# Substitutions in an antibody Fv against a DUF465 protein

The target is a DUF465 domain-containing protein from Gammaproteobacteria.

Target sequence: MGISNHELHNEFPQFGELIDELRKNDPTFQHHFRQYAELDQEIEGLERRDAPIGDDQLHQMKQQRLQLKDDLYKTLVKKSNGAT

Starting Fv, with each chain numbered sequentially: VH: EVQLVQSGAEVKKPGSSVKVSCKASGGTFRDYAFSWVRQAPGQGLEWMGGIALIYGEINYAQKFQGRVTITADESTSTAYMELSSLRSEDTAVYYCARLNLFKVGPPSWGQGTLVTVSS VL: NFMLTQPHSVSESPGKTVTISCTRSSGNIGGDYVYWYQQRPGSAPTTVIYRNNKRPSGVPDRFSGSIDSSSNSASLTISGLKTEDEADYYCQSYDDDLDVHVFGGGTKLTVL

Computed backbone of the complex, before any changes:
């Protein structure tokens, strides 16, 4: 995983500054960010090792990662828009 | 450096409409949300509605729903607010304010537009 | 549908400290950013605090903002009061359920 900021910044490049702000000052965002980063690291680890996990199980993990990403996106939109 | 310049003062009759413009300079227009806030003489600030083009969102305060229309023209970097069926109590200074959706920073305010509704 | 309640007026002497409260009627004050605006007579509002506690460039560090979850309120604190601080002050936040912005009723600060 390394620095998780780089992964999330790659997914949402226009939200870079807001991501940095929320990671410093919003415990709820910190928690959801951690959940996403941990799942992403687990998926990458499994794929890097060519682990003997079923295709259906890996697919479900990737769907969970997508859902967490979508939830993070919704939070970023709300925080950016509600700030006016 | 970034400025919001609003259209000039207007005198309107009851029952008519007014359309106030807010021209933005600096930055990428679609990166901003715009809000319209009014202030009647001697009164506080009252949010009317706002637009965030990049999210496809337009929201209105319930009090103004049905009378207010908020639009934006990206090609001219201008936001608009139109208030219809004007009454004397709509006499106010109308402000636009904008906030960058993607950068951490304060909202900026236009200079205000006085709209006087009198018979 | 929440409201933001501010004292109607406050006054204090130059050099002293004043705190203006902004109490949210329902939901959590910390769930959405709070903004503070200063408006001098005849002028447009200007932002003095954004995102709860940040100061725009050019705003003196004697202006500070804070959130108190236990009283469900935000506060604007102005230390070392100067006569030029005499103005109306408004808090503002966002109602996430209705997608609308909410302004407090405003506070007139008199510096005596």
């Amino acid at each position: 995983m390394g620095i998780s900021n780089h992964e999330l910044h790659n997914e949402f490049p226009q939200f870079g500054e807001l991501i940095d702000e929320l990671r410093k000052n919003d415990p709820t965002f910190q928690h959801h960010f951690r959940q996403y980063a941990e799942l992403d690291q687990e998926i990458e680890g499994l794929e890097r090792r060519d682990a003997p996990i079923g295709d259906d199980q890996l697919h479900q993990m990737k769907q969970q990662r997508l859902q967490l990403k979508d939830d993070l996106y919704k939070t970023l939109v709300k925080k950016s828009n509600g700030a006016t | 450096e970034v400025q919001l310049v609003q259209s000039g003062a207007e005198v309107k009759k009851p029952g008519s409409s007014v359309k106030v413009s807010c021209k933005a300079s600096g930055g990428t227009f679609r990166d901003y949300a715009f809000s319209w806030v009014r202030q009647a003489p001697g009164q506080g600030l009252e949010w009317m509605g706002g637009i965030a083009l990049i999210y496809g969102e337009i929201n209105y305060a319930q009090k103004f729903q049905g009378r207010v229309t908020i639009t934006a023209d990206e090609s001219t970097s201008t936001a608009y607010m139109e208030l219809s069926s004007l009454r004397s109590e709509d006499t106010a200074v109308y402000y636009c304010a904008r906030l960058n959706l993607f950068k951490v920073g304060p909202p900026s305010w236009g200079q205000g537009t006085l709209v006087t509704v009198s018979s | 549908n929440f409201m933001l309640t501010q004292p109607h007026s406050v006054s204090e002497s130059p050099g002293k400290t004043v705190t203006i409260s902004c109490t949210r009627s329902s939901g959590n004050i910390g769930g959405d950013y709070v903004y503070w605006y200063q408006q001098r007579p005849g002028s447009a509002p200007t932002t003095v605090i954004y995102r709860n506690n940040k100061r725009p460039s050019g705003v003196p560090d004697r202006f500070s903002g804070s959130i108190d979850s236990s009283s469900n309120s935000a506060s604007l604190t102005i230390s070392g009061l100067k006569t030029e601080d005499e103005a109306d002050y408004y808090c503002q936040s966002y109602d996430d359920d209705l997608d609308v912005h909410v302004f407090g009723g405003g506070t007139k600060l008199t510096v005596l």

Every structure and binding outcome here comes from computation rather than experiment.

## Heavy Y55V and heavy K103N

Heavy Y55 rests against target F15, V77 and N81 and hydrogen-bonds to S80, while heavy K103 touches target E17. Given these substitutions, the variant is expected to bind less well than the starting design, which remains the running best. It has no reliably modelled placement. Valine lacks tyrosine's reach and hydroxyl, a plausible cost, though either change could be responsible.

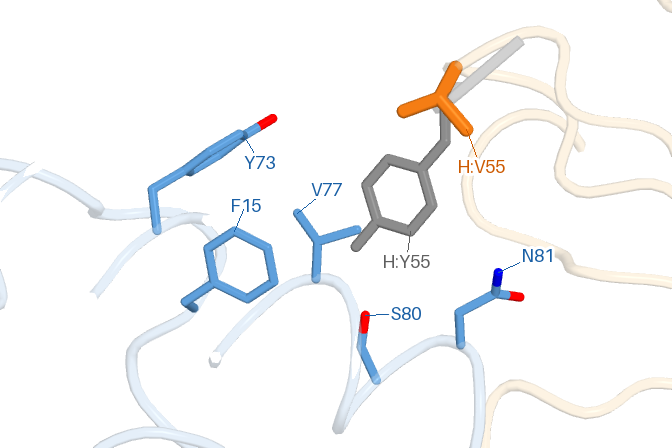
Heavy Y55V laid onto the earlier pose near target F15, V77 and S80, with the old side chain gray, the new one orange and target residues blue. In every panel, a dashed line is a polar contact in that particular model; some don't hold up in repeat predictions, and the text doesn't count them.

## Heavy L99W and heavy V104L

Heavy L99 contacts target A83 and T84, and heavy V104 meets target E17 through packing and a backbone hydrogen bond. On a quick pass, this pair seems to help predicted binding, and it becomes the running best. Heavy W99 touches target T84, while heavy L104 spans target E17 and L18. Target E21 trades light K54 for light Y33 and R51. The larger hydrophobic side chains may fill the interface better.

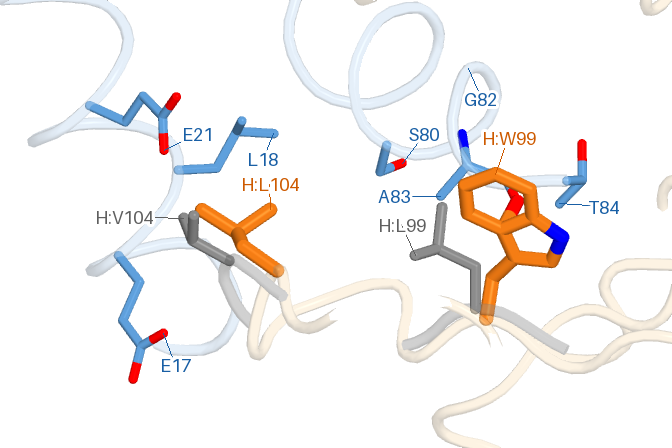
Heavy V104L and L99W with target E17, L18, A83 and T84.

## Light Y33R and light D99L

Light Y33 hydrogen-bonds to target E21, and light D99 forms a salt bridge with target K78. I'd call this pair a predicted winner, and both substitutions carry forward. The pose shifts, leaving light R33 just grazing target E21 and light L99 grazing target T84. Heavy N59 gains a hydrogen bond to the target T84 backbone, and heavy W99 moves onto target N81. The gain may come from this repositioning, since the new residues' own contacts explain little.

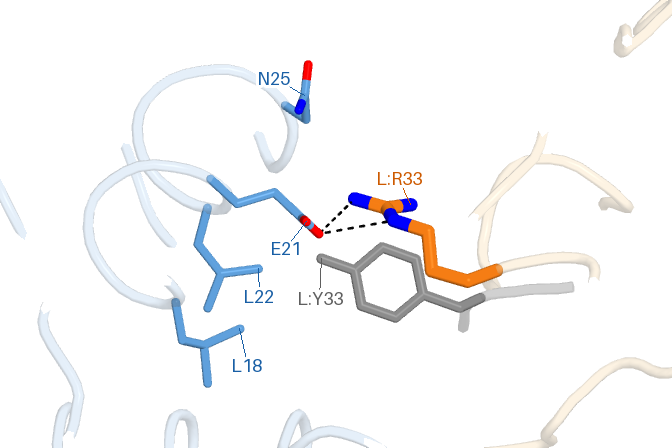
Light Y33R beside target L18, E21 and L22.

## Heavy W99R and heavy L104P

Heavy W99 lies against target N81 and G82. Heavy L104 contacts target E17, L18, E21 and N81, with a backbone hydrogen bond to E17. According to the structural model, the pair sharply decreases binding, so it is dropped. No dependable complex emerges. Proline cannot donate a backbone hydrogen bond, and arginine puts charge where a ring packed, so either could be disruptive.

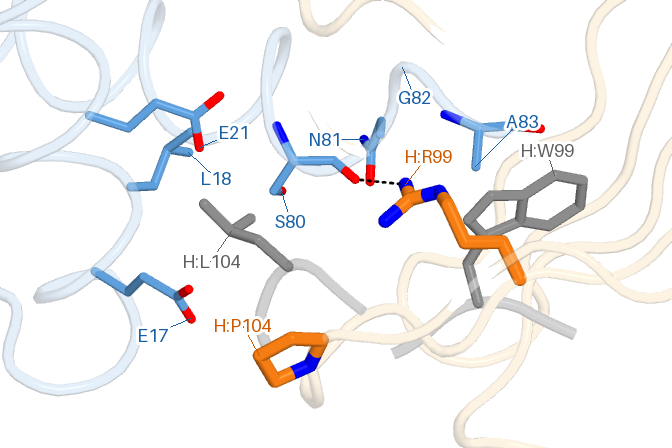
Heavy W99R and L104P with target E17, L18, N81 and G82.

## Heavy Y55W and heavy F102S

Heavy Y55 touches target F15 and V77 and hydrogen-bonds to S80, while heavy F102 covers target Q14 and F15. In silico, these substitutions should lower affinity greatly, and neither is kept. The variant's placement is uncertain. Altering both aromatics around target F15 probably spoils their fit.

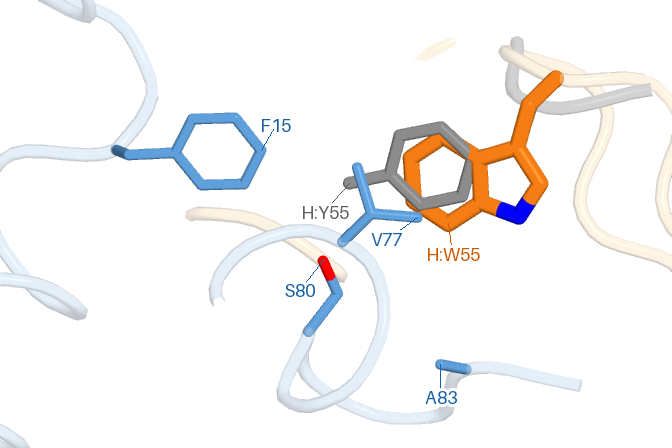
Heavy Y55W laid onto the earlier pose near target F15, V77 and S80.

## Heavy Y55V and light G31D

Heavy Y55 sits against target F15, V77 and S80, and light G31 only brushes target K79. Given this pair, the variant is expected to fall far short of the running best, which stands. No binding geometry is clear. Every variant replacing heavy Y55 has lost ground, suggesting the tyrosine matters, although none changes it alone.

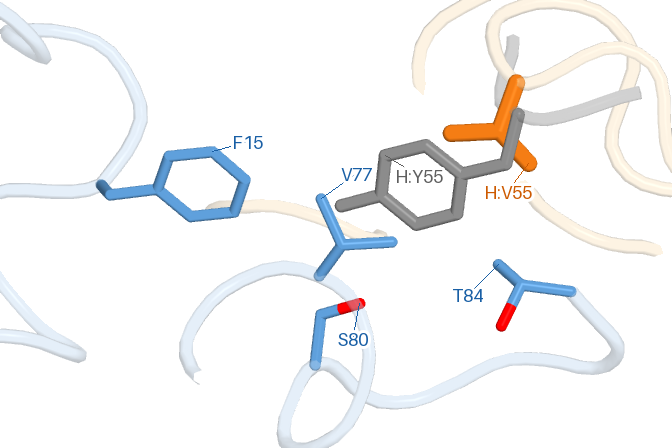
Heavy Y55V with target F15, V77 and S80.

## Heavy N59E and light D97R

Heavy N59 hydrogen-bonds to the target T84 backbone, and light D97 pairs with target K78. At a glance, the substitutions seem to hurt predicted binding badly, and both are discarded. There is no trustworthy pose to inspect. Arginine may repel target K78, and glutamate lacks asparagine's hydrogen-bond donor.

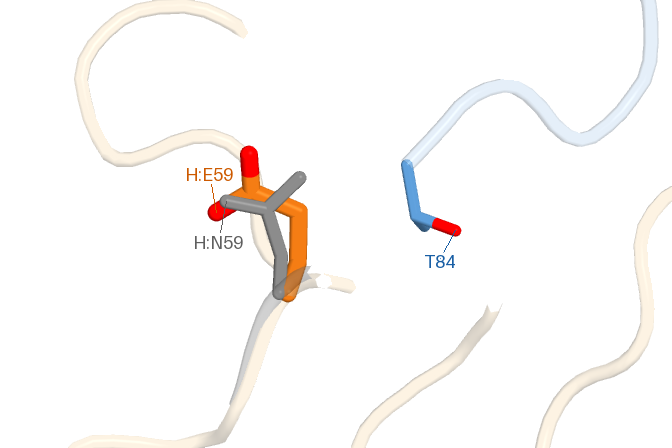
Heavy N59E laid onto the earlier pose beside target T84.

## Light D96L and light H101F

Light D96 contacts target K78 and forms a salt bridge with K79, while light H101 skims target G82, A83 and T84. I'd call this a predicted loser by a wide margin, so the running best holds. The model cannot settle on a complex. Purely hydrophobic side chains may suit these lysines and backbone groups poorly.

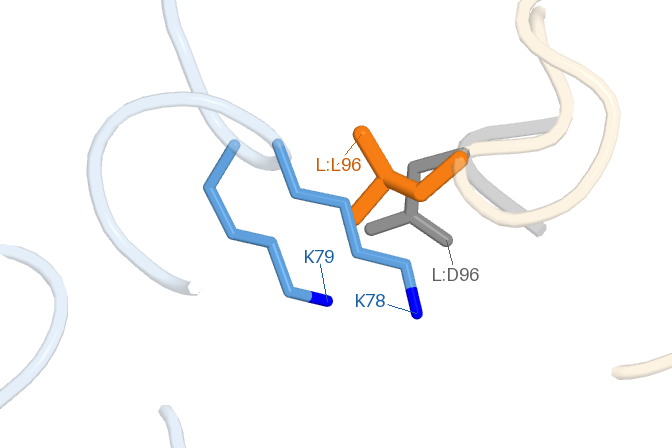
Light D96L laid onto the earlier pose near target K78 and K79.

## Heavy I51R and heavy L101F

Heavy I51 scarcely reaches target T84. Heavy L101 touches target S80 and shares a backbone-to-backbone hydrogen bond with N81. The structural model has this pair greatly decreasing binding, and it is set aside. Its placement is unresolved, but either bulkier residue might crowd the target's tail.

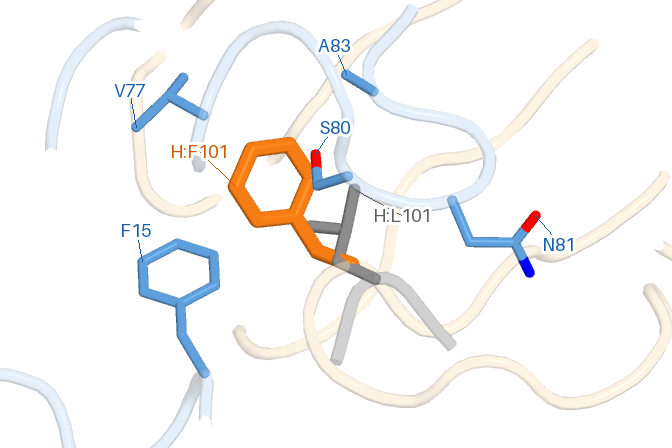
Heavy L101F among target F15, S80 and N81.

## Heavy E57T and light G31Q

Heavy E57 makes only glancing contact with target V77 and T84, as does light G31 with target K79. In silico, these substitutions should raise affinity, and the variant becomes the running best. Heavy T57 hydrogen-bonds to the target T84 backbone, and the backbone of light Q31 bonds to target K79. Light L99 and H101 gain hydrogen bonds to target T84 and G82 respectively, although heavy K103 loses one to target N81. Better anchoring of the tail is the likely benefit, with neither substitution isolated.

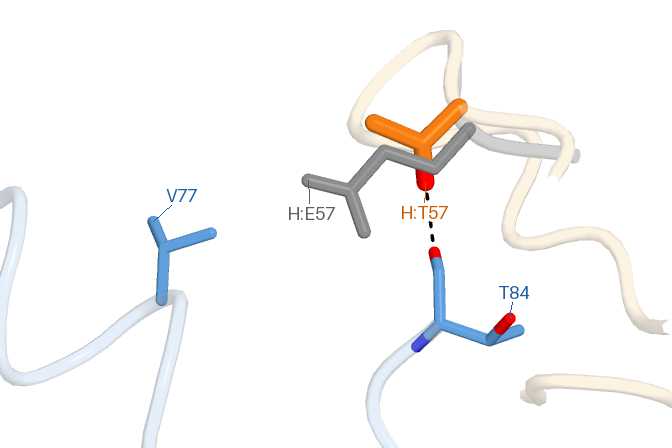
Heavy E57T beside target V77 and T84.

## Heavy A52L and heavy W99Q

Heavy A52 grazes target T84, and heavy W99 rests on target N81 and G82. Given these substitutions, binding is expected to fall far below the running best, so neither stays. No convincing pose appears. Both variants replacing heavy W99 fare badly, which fits a need for its broad ring, though leucine could also crowd the tail.

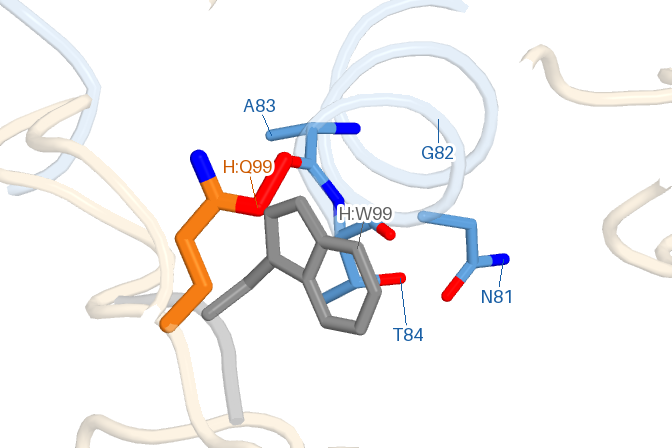
Heavy W99Q with target N81, G82, A83 and T84.

## Heavy F102Y and light L99I

Heavy F102 contacts target Q14 and F15. Light L99 touches target K78 and T84, bonding to the latter through its own backbone. A quick look says the pair hurts predicted binding, and it is dropped. Heavy Y102 keeps the same partners, but light I99 retains only packing against target T84, and light H101 loses its bond to target G82. Isoleucine's branching near the backbone may fit less well, though the added hydroxyl could also contribute.

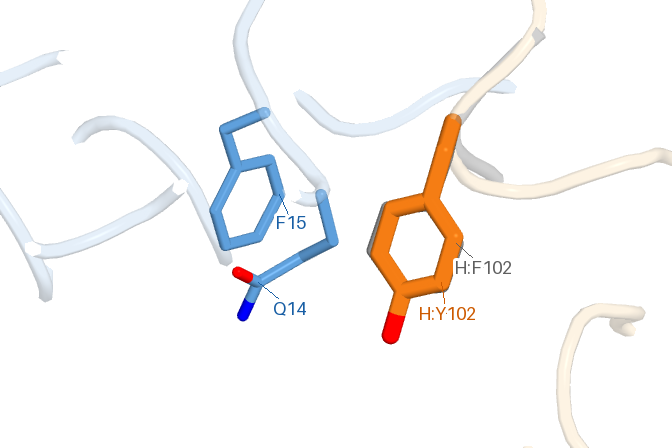
Heavy F102Y against target Q14 and F15.

## Heavy T57E and light D97S

Heavy T57 hydrogen-bonds to the target T84 backbone, and light D97 forms a salt bridge with target K78. I'd call this a loser for modelled binding, leaving the running best unchanged. Both interactions vanish, as does the bond from light L99 to target T84. The result is consistent with short, polar threonine suiting heavy 57, but the lost charge pair may matter too.

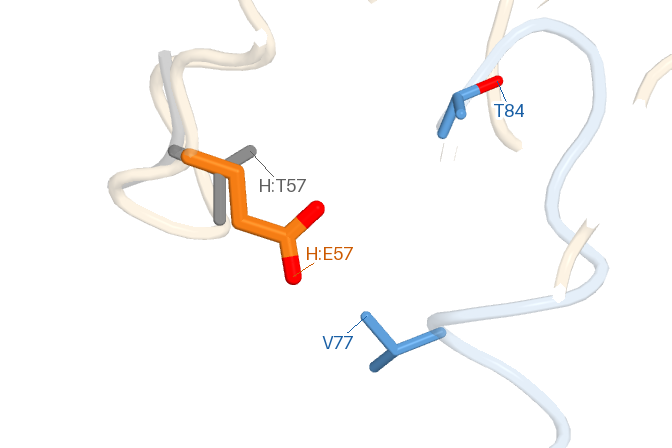
Heavy T57E near target V77 and T84.

## Heavy G105R and light Q31F

The backbones of heavy G105 and light Q31 hydrogen-bond to target N81 and K79 respectively. According to the structural model, this pair decreases binding severely, and it is not kept. Heavy R105 forms a salt bridge with target E17 and light F31 reaches target P27, but heavy Y55, T57 and W99 lose contacts with target F15, T84 and G82 respectively. The new interactions apparently cannot make up for the disturbed core.

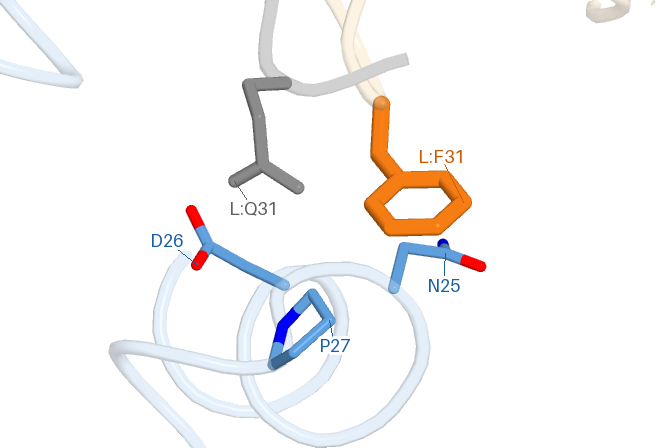
Light Q31F near target N25, D26 and P27, with the old binder laid onto the new pose.

## Heavy I54S and light D96S

Heavy I54 has no consistent target partner, while light D96 touches target K78 and pairs with K79. In silico, these substitutions should leave affinity about the same, so the running best stays. Heavy S54 remains unengaged, and light S96 only brushes the lysines. Light D32 picks up a salt bridge with target K79, which may compensate.

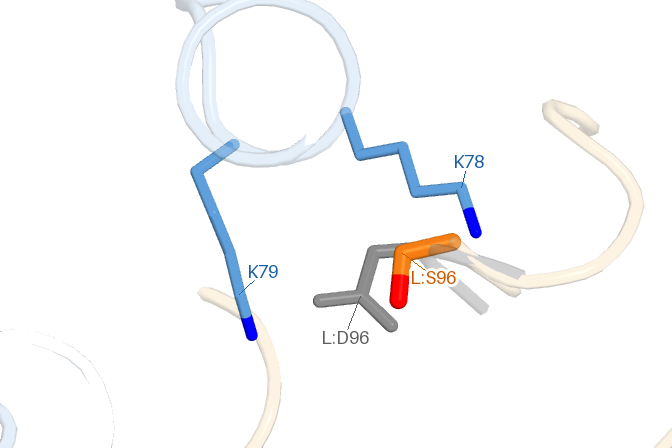
Light D96S beside target K78 and K79.

## Heavy I51N and light R33Y

Heavy I51 skims target T84, and light R33 now forms a salt bridge with target E21. Given this pair, the variant is expected to trail the running best by a long way, and it is discarded. Light Y33 still hydrogen-bonds to target E21, while heavy N51 makes no lasting contact. Heavy N100, L101 and L104 all lose interactions with target N81, so the cause could be a loosened CDR-H3 as well as the missing charge.

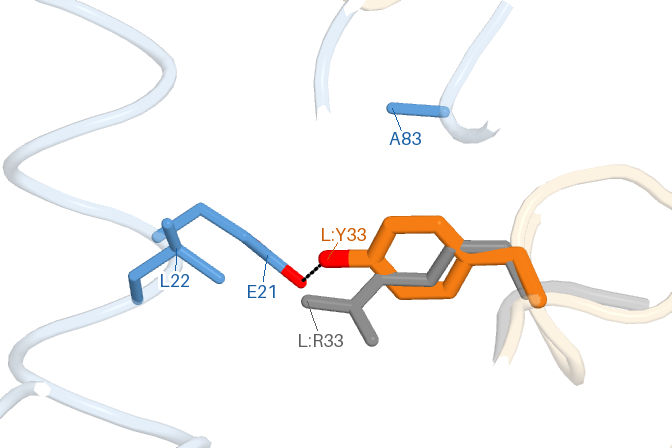
Light R33Y with target E21 and L22.

## Heavy G105L and light H101R

Heavy G105 bonds through its backbone to target N81, and light H101 hydrogen-bonds to the backbone of target G82 and A83. On a quick pass, predicted binding suffers greatly, and neither substitution carries forward. Heavy L105 finds no stable partner, light R101 only grazes target N81 and T84, and heavy Y55, T57 and L101 lose contacts. Larger residues at these positions may displace the tail.

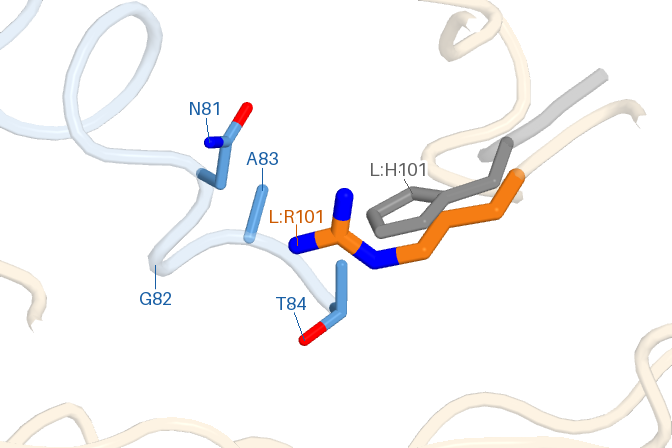
Light H101R with target N81, G82, A83 and T84.

## The final design and what the target favors

The overall best carries heavy E57T, L99W and V104L with light G31Q, Y33R and D99L. It is predicted to bind far better than the start, with moderate confidence in the modelled interface.

Final sequence: VH: EVQLVQSGAEVKKPGSSVKVSCKASGGTFRDYAFSWVRQAPGQGLEWMGGIALIYGTINYAQKFQGRVTITADESTSTAYMELSSLRSEDTAVYYCARWNLFKLGPPSWGQGTLVTVSS VL: NFMLTQPHSVSESPGKTVTISCTRSSGNIGQDRVYWYQQRPGSAPTTVIYRNNKRPSGVPDRFSGSIDSSSNSASLTISGLKTEDEADYYCQSYDDDLLVHVFGGGTKLTVL

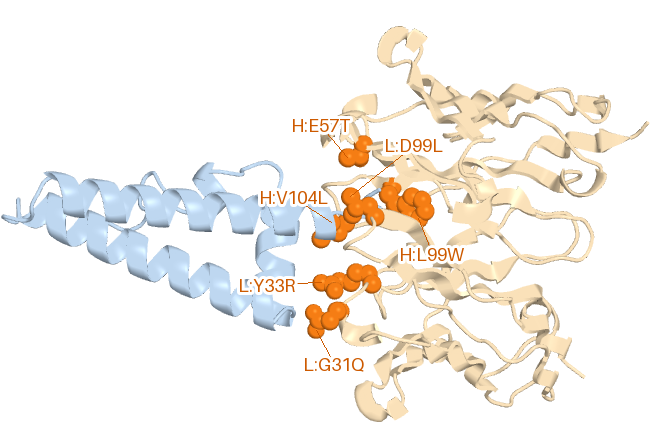
The final complex, with the target pale blue, the binder pale orange and side chains that differ from the start as orange spheres.

The predictions favor a binder that holds the target's tail, S80 to T84, largely through hydrogen bonds involving backbone atoms. That means threonine at heavy 57, tryptophan at heavy 99, leucine at light 99 and histidine at light 101, with the backbones of heavy N100, L101 and G105 gripping target N81.

Around that core, they favor aromatic heavy Y55 and F102 against target F15, and hydrophobic heavy L104 against target E17 and L18. Charges are best matched: light R33 and R51 for target E21, and acidic residues for target K78 and K79, where light D96 appears replaceable if a neighbor takes over.

They disfavor bulk at heavy 105, proline at heavy 104, positive charge facing target K78, loss of the interface aromatics and crowding of the tail. Because the substitutions come in pairs, each single-position preference remains an inference.